The target was a DUF309 domain-containing protein from Hyphomicrobiales, or possibly one domain of it.

Target sequence: MAQAACPAGDLPLPAAPYIPGRTARPTSGAFMEIADRAPATTDPDLWRDNEAWLCGFTLYRAGFFWETHEVWEPVWMGTRPNSAERQMMQGLIQLANGCLKLAMHRPKAALRLVREAHQRLGDARSGGADRLMGLDPASAHEAIGAFLATADTWPGRGPDEILLGRPQLEINDNAF

Starting design, a 67-residue minibinder: MKVLNFTKEEYEKFVKIFEELAEKYGKKNTKKIIKAFEEFLKEEYGDVELSPNSLMKKNEIIEFLEE

This is the structural model for those sequences.
Amino acid sequence: MAQAACPAGDLPLPAAPYIPGRTARPTSGAFMEIADRAPATTDPDLWRDNEAWLCGFTLYRAGFFWETHEVWEPVWMGTRPNSAERQMMQGLIQLANGCLKLAMHRPKAALRLVREAHQRLGDARSGGADRLMGLDPASAHEAIGAFLATADTWPGRGPDEILLGRPQLEINDNAF
Amino acid sequence: MKVLNFTKEEYEKFVKIFEELAEKYGKKNTKKIIKAFEEFLKEEYGDVELSPNSLMKKNEIIEFLEE
């Protein structure tokens, strides 16, 4: 129920998501500025202050998958090597990229990326933490698996229909 | 651990090389060459980590080779 919100408060989404080969590539936007100012180090204890991390959920929910990748890439770069957070960020970014490939009418490419996402969330989950930067890794891993279970239907369906069923990603603190 | 994050220029060179290999030897054999090269890198440098952008671009090359 609780939803992650971009802490910038005024994140103006672009008029339309960038879908390579189908829409115009953005040359500016609040998401680019957020990515540019992302911290060089991703401190997992300070995830509530990480604008790029939180705004990625806003972008993902709104269907801006290319933009999600753009803001989460520096978050990934700042995580510690071999950490559960590093595996989670790779997985989440590849989930966004898989959704982008669906929007591009490339279901085989999407499947490859969503499988990568599933494996990476499984690796992150195996660390045993209940939360990683506010995300429940077990819940995310299972949601991606459920999405993958529909993959044999993707070539015969329109991307909007498939993407309505994409994993919902929730970020919150269960201590509340 | 080493992170591979190719520049745009480097990536464009790789794409051109793999397109030429696919033209000369076929897409299936070119895919085998990529796999052998990855195994060679692992033997020479140990585990190598791809950034999310590089991993996505690798999958785009594989997509081309499977078409």

The site was mostly helical. At one end lay the target's Trp76, with Glu73 and Arg86 nearby; Gln90, Ile93, Gln94 and Asn97 lined the middle; and Lys101, Arg106 and Arg112 formed a basic patch beside Leu113. The binder met this surface mainly through its third helix and the preceding loop. All structures and outcomes here were computed, and none was measured in a laboratory.

Trial 1 made the binder swaps Glu49→Ala and Ile62→Ser. In the loop, Glu49 had rested against target Trp76 and formed a salt bridge with Arg86, while Ile62 in the third helix only grazed target Arg112. The pair amounted to a large downgrade in predicted binding, with no reliable pose. Alanine cannot form a salt bridge, a plausible cause, though serine may also have weakened the helix.

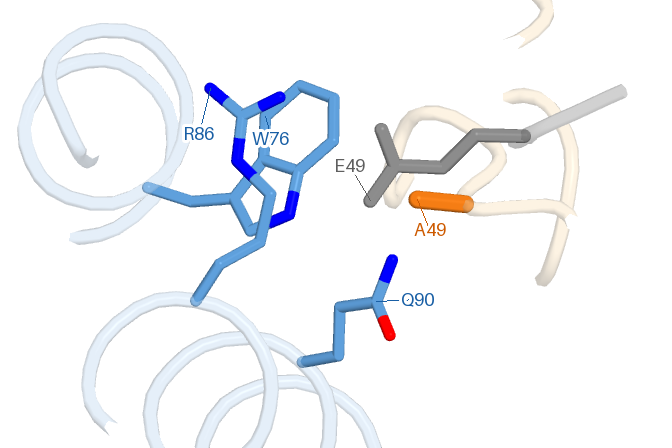
Glu49→Ala beside target Trp76, Arg86 and Gln90, with the old side chain gray, the new one orange and target residues blue. Throughout, dashed lines are the polar contacts of just the one model drawn; the text goes by what most predictions agree on, which may be fewer bonds.

Trial 2 brought Glu60→Trp and Glu66→Met to the third helix, where the glutamates had paired with target Lys101 and Arg112, respectively. With these in place, predicted binding fell sharply, and the binder's position became uncertain. Removing two acids probably spoiled the charge match with the basic patch, and tryptophan's bulk may have added to the cost.

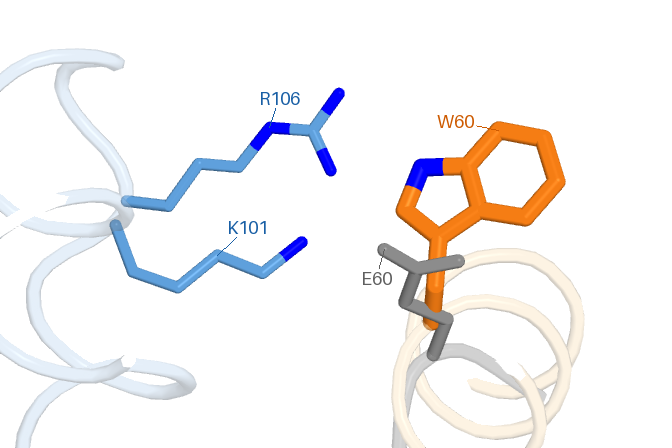
Glu60→Trp with target Lys101 and Arg106.

Trial 3 combined Glu49→Ser and Ser51→Lys. Both loop residues had touched target Trp76, and Glu49 also held target Arg86. Modelled binding suffered badly, and no dependable pose emerged. The loop had lost an acid and gained a base, a likely mismatch near an arginine.

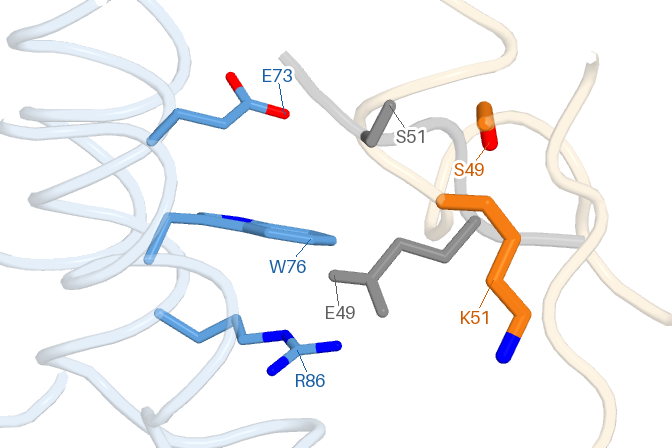
Glu49→Ser and Ser51→Lys laid onto the earlier pose, with target Glu73, Trp76 and Arg86.

Trial 4 made Ser51→Trp and Pro52→Tyr. Ser51 had lain against target Trp76; Pro52, at the start of the third helix, nestled among target Glu73, Trp76, Gln90 and Ile93, its backbone hydrogen-bonded to Gln94. The swaps made the design bind worse in prediction. Neither aromatic residue found a steady contact, and the binder shifted: its Asp47 took over target Arg86, while its Glu49 moved to target Arg120. The rings were probably too large for the original fit.

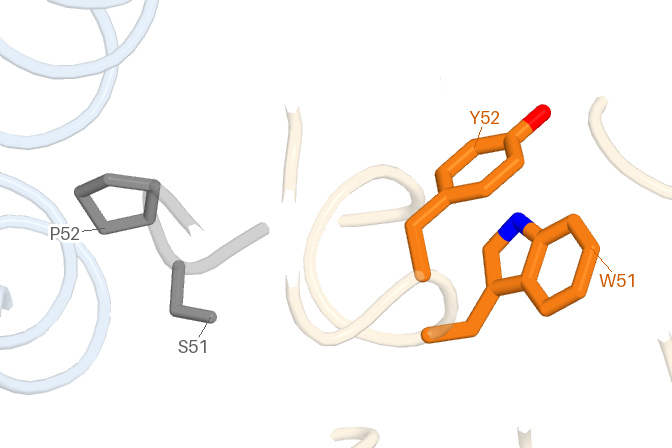
Pro52→Tyr and Ser51→Trp, with the old binder laid onto the new pose.

Trial 5 paired Glu49→Gln, at the contact with target Trp76 and Arg86, with Leu50→Asp, where the loop backbone had hydrogen-bonded to target Gln90. This was a steep downgrade in computed binding, leaving no trustworthy placement. Glutamine keeps glutamate's size without its charge, which suggested that the charge mattered, although the new aspartate could also have been responsible.

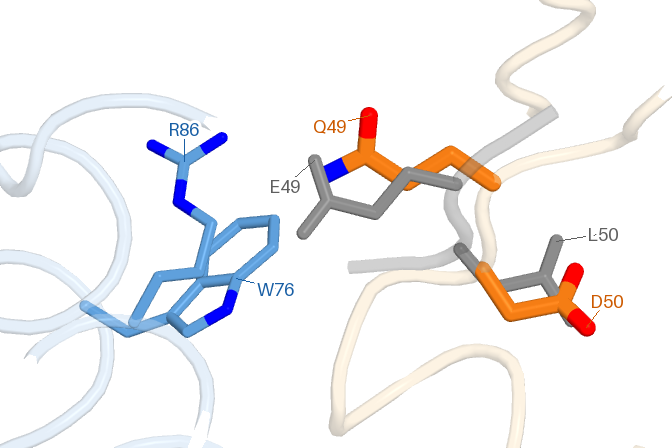
Glu49→Gln and Leu50→Asp near target Trp76 and Arg86.

Trial 6 introduced Glu43→Lys and Asn59→Asp. Glu43, in the second helix, had no steady partner on the target; Asn59, in the third, leaned on target Arg112 and Leu113. With both in place, predicted binding rose, and this design became the running best. Asp59 formed a salt bridge with Arg112 and still touched Leu113, which binder Met56 now reached too. Adding a negative charge without adding bulk likely suited the basic patch, though the two swaps were never separated.

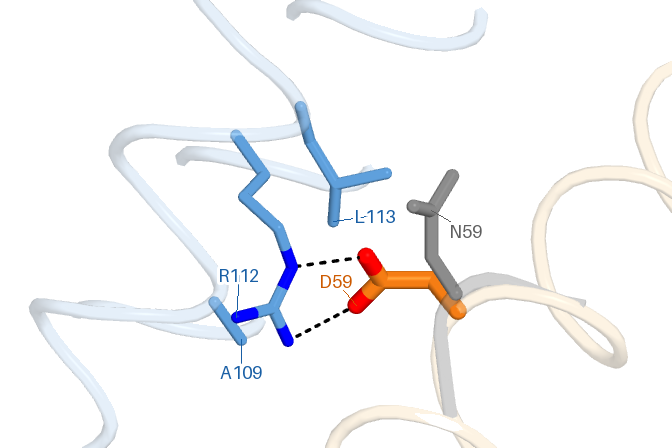
Asn59→Asp with target Ala109, Arg112 and Leu113.

Trial 7 applied Glu49→Asp and Glu63→Leu to that design. Glu49 still engaged target Trp76 and Arg86, while Glu63 in the third helix bridged target Lys101 and Arg106 and touched Ala109. Expected binding suffered heavily, and the pose could not be assigned. Leucine could make neither salt bridge, and aspartate may have been too short to stand in for glutamate.

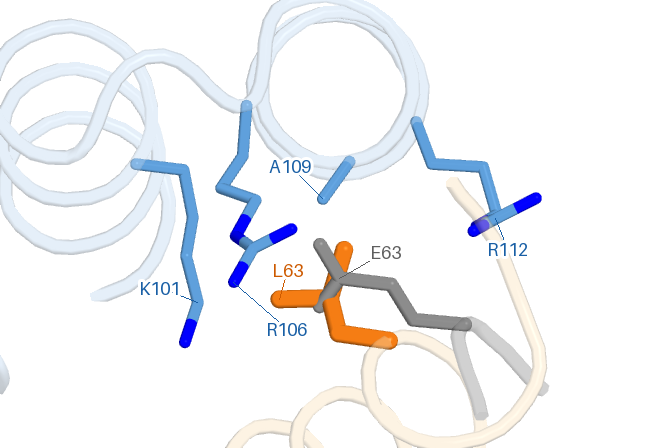
Glu63→Leu among target Lys101, Arg106, Ala109 and Arg112.

Trial 8 made Pro52→Leu, in the niche by target Trp76 and Ile93, and Asp59→Tyr, at the salt bridge to target Arg112. The design was predicted to bind far worse, with no settled pose. Crowding of the niche, loss of the charge, or both could explain this.

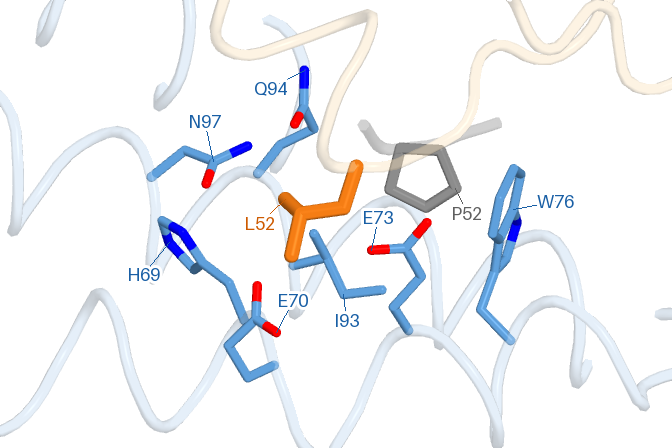
Pro52→Leu with target His69, Glu70, Glu73, Trp76, Ile93, Gln94 and Asn97.

Trial 9 joined Met1→Ser to Pro52→Lys. Met1 had only brushed target Asn82, whereas Pro52 filled the niche beside target Trp76. The result was a major downgrade in modelled binding, without a credible pose. The proline swap seemed the likelier cause, since it put a long, charged chain where a compact ring had sat.

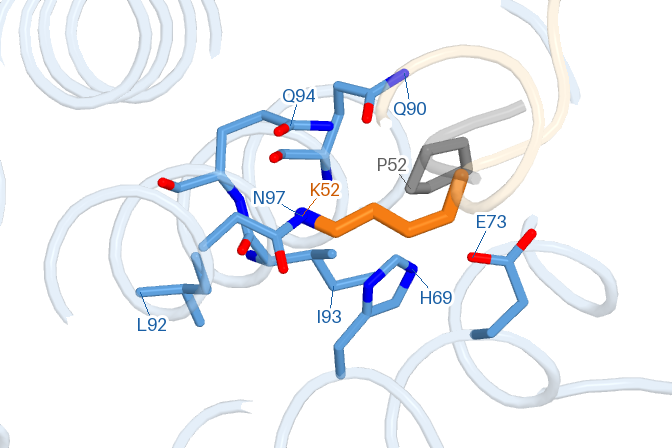
Pro52→Lys laid onto the earlier pose, with target His69, Glu73, Gln90, Ile93, Gln94 and Asn97.

Trial 10 tested Pro52→Ala in the same niche, along with Glu60→Lys at the salt bridge to target Lys101. With these swaps, computed binding dropped steeply and no clear pose remained. Alanine lacks proline's packing surface and backbone rigidity, and the new lysine may have been repelled by the basic patch; either could have been decisive.

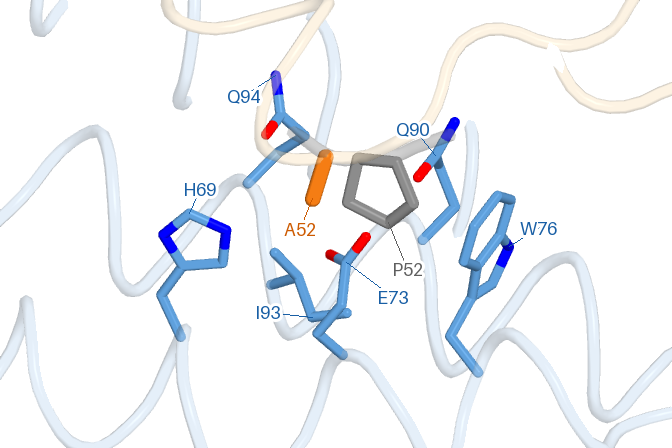
Pro52→Ala with target His69, Glu73, Trp76, Gln90, Ile93 and Gln94.

Trial 11 made Lys31→Pro in the second helix and Phe64→Glu in the third. Neither residue steadily touched the target in the running best, though Lys31 had been near target Arg112 in the starting design. Predicted binding improved, and both swaps were carried forward. The contacts did not explain why: neither new residue engaged the target, and binder Glu60 lost its salt bridge to target Lys101. A more negative binder may simply have suited the basic patch.

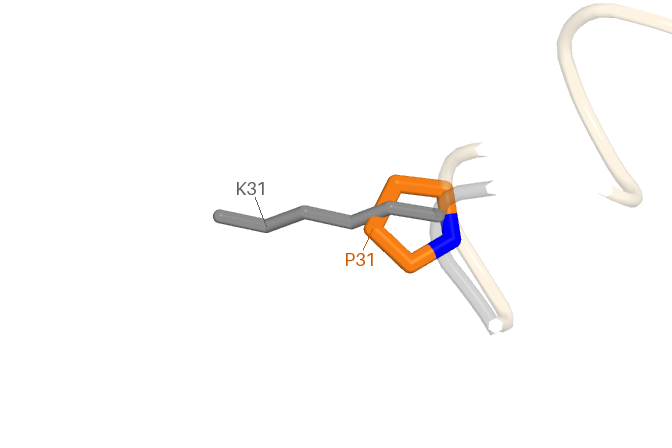
Lys31→Pro in the binder's second helix.

Trial 12 combined Glu49→His, at the contact with target Trp76 and Arg86, and Leu55→Asn, where the third helix had rested on target Gln90. These made the design bind much worse in the model. His49 lay against target Arg120 instead, while Asn55 touched target Gln94 and hydrogen-bonded to Glu116. The new contacts apparently could not make up for the missing salt bridge and a loosened hold on target Glu73.

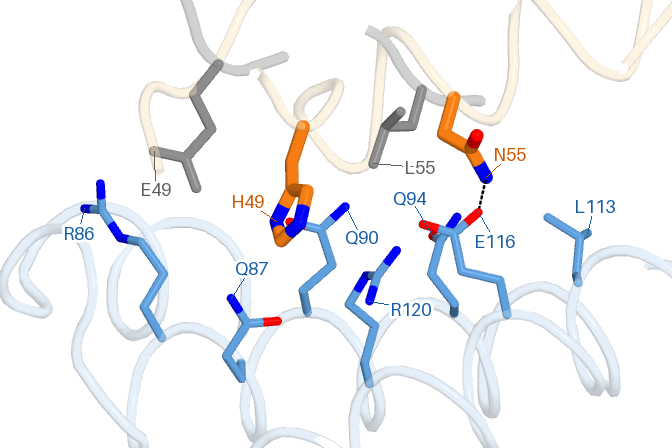
Leu55→Asn and Glu49→His with target Arg86, Gln90, Gln94, Glu116 and Arg120.

Trial 13 introduced Ala36→Gly in the second helix and Lys58→Leu in the third, at positions without lasting target contacts. The pair was an upgrade to predicted binding and joined the running best. Neither new residue met the target, but binder Ser51 gained a hydrogen bond to target Glu73, and binder Leu55 left target Gln90. The effect was presumably indirect, through altered helix packing or the removal of another positive charge.

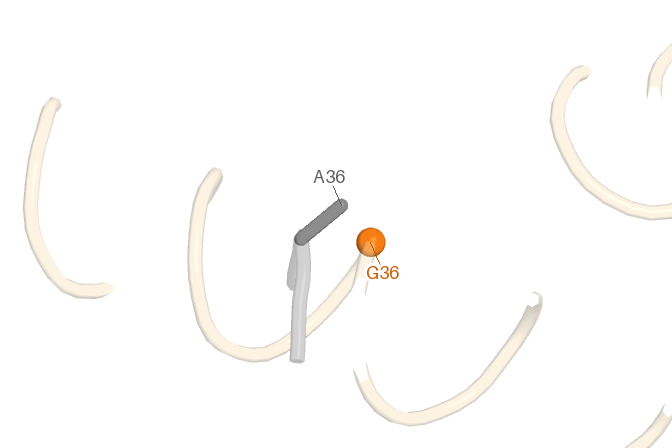
Ala36→Gly in the binder's second helix.

Trial 14 made Ser51→Lys and Asn53→Glu. Ser51 had hydrogen-bonded to target Glu73 and touched Trp76; Asn53, early in the third helix, bonded to target His69 and, through its backbone, to Glu73. With both swaps in place, expected binding fell a long way. Lys51 did form a salt bridge with Glu73, but Glu53 brought a like charge close to that residue, and binder Pro52 lost contact with target His69 and Glu73. Repulsion and poorer packing probably outweighed the new bridge.

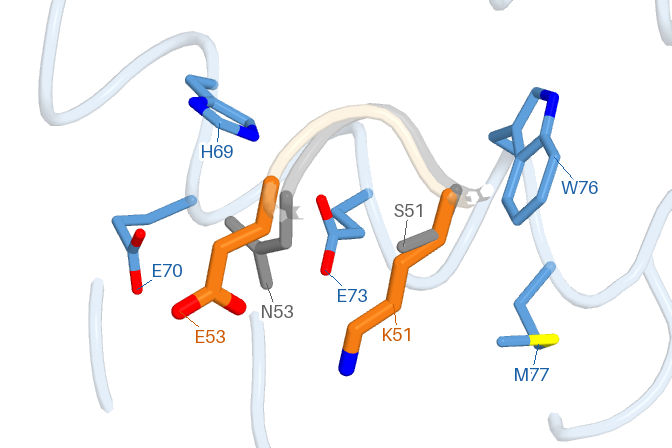
Asn53→Glu and Ser51→Lys with target His69, Glu70, Glu73, Trp76 and Met77.

Trial 15 paired Ile17→Val in the first helix with Glu38→Asp in the second, neither at a point of steady contact. Modelled binding was essentially unaffected, and the running best stood. Both replacements stayed off the interface, and their similar chemistry likely made them easy to accommodate.

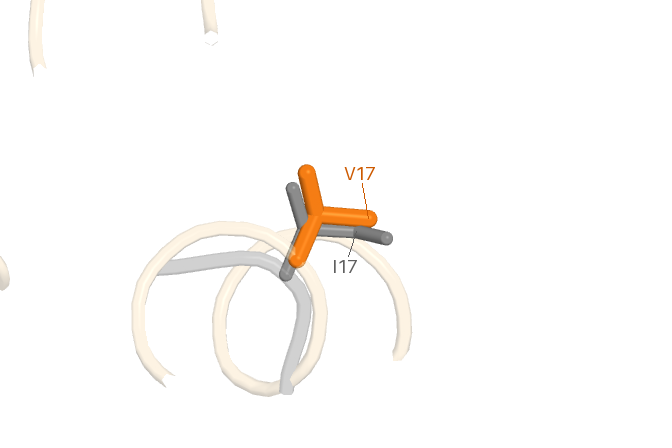
Ile17→Val in the binder's first helix.

Trial 16 tested Pro52→Phe and Met56→Thr. Pro52 now sat among target His69, Glu73, Trp76 and Ile93, and Met56, a helical turn away, spanned target Asn97 and Leu113. The swaps left the design binding far worse in prediction, with its placement unresolved. Phenylalanine probably overfilled the niche, while threonine offers less reach than methionine and favors helices less.

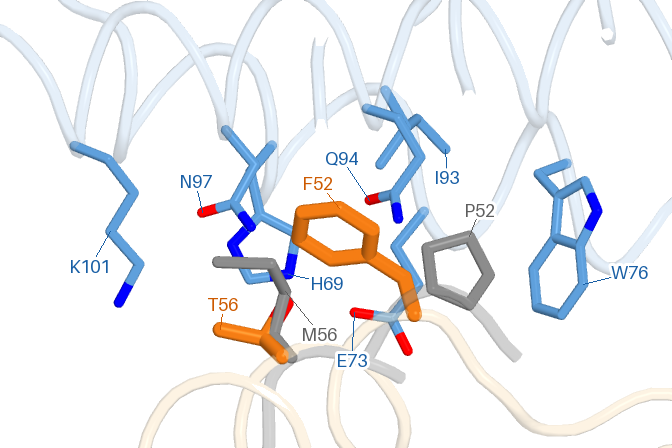
Pro52→Phe and Met56→Thr with target His69, Glu73, Trp76, Ile93, Asn97 and Lys101.

Trial 17 made Met56→Leu, against target Asn97 and Leu113, and Glu66→Lys, at a salt bridge to target Arg112. It counted as a large downgrade in computed binding. Leu56 kept methionine's partners, whereas Lys66 placed a positive charge beside Arg112. That pointed to the charge reversal, although binder Asn53 also lost its hydrogen bond to target His69.

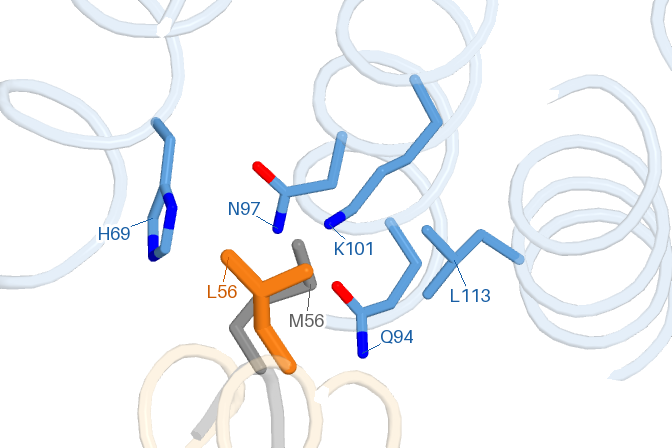
Met56→Leu with target His69, Gln94, Asn97, Lys101 and Leu113.

Trial 18 combined Ile34→Lys and Asn53→Asp. Ile34, in the second helix, had skimmed target Arg112, while Asn53 engaged target His69 and Glu73. With these in place, predicted binding fell. Lys34 made no steady contact, and Asp53 kept only the backbone bond to Glu73. An acid likely suited that acidic neighbor less well than the amide had, though the added lysine may have contributed.

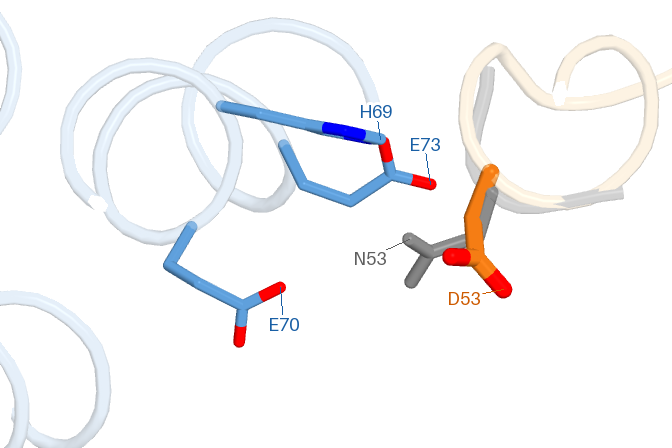
Asn53→Asp with target His69, Glu70 and Glu73.

The overall best was the design from trial 13, carrying Lys31→Pro, Ala36→Gly, Glu43→Lys, Lys58→Leu, Asn59→Asp and Phe64→Glu. It was predicted to bind far better than the start, with a confidently modelled interface.

Final sequence: MKVLNFTKEEYEKFVKIFEELAEKYGKKNTPKIIKGFEEFLKKEYGDVELSPNSLMKLDEIIEELEE

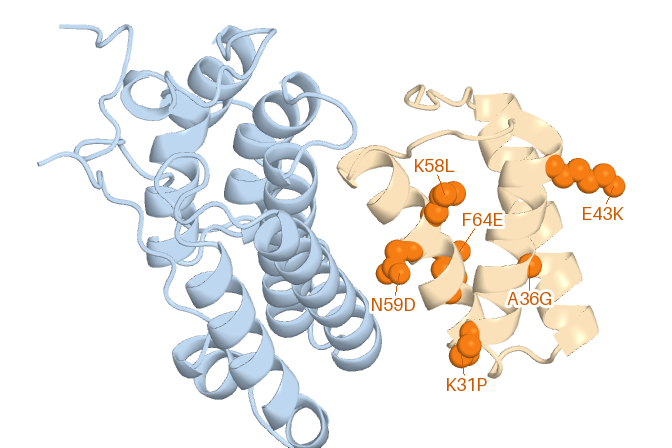
The final complex, with the target pale blue, the binder pale orange and side chains that differ from the start as orange spheres.

The predictions favored a binder anchored at both ends of the site. Around target Trp76, that meant binder Val3 for packing, Glu49 to reach target Arg86, a compact Pro52 in the niche, and neutral, polar Ser51 and Asn53 to hydrogen-bond with target Glu73 and His69. In the middle, hydrophobic binder Met56 lay against target Asn97 and Leu113. The basic patch called for acids: binder Asp59 and Glu66 for target Arg112, with binder Ile62 packed alongside, and binder Glu63 for target Lys101 and Arg106. The salt bridge from binder Glu60 appeared dispensable.

The predictions disfavored every variant that replaced binder Glu49 or Pro52, put an acid at position 53, or removed an acid facing the basic patch. Gains came with these anchors intact, often through positions off the interface. Because all swaps came in pairs, the role of any single one remained an inference.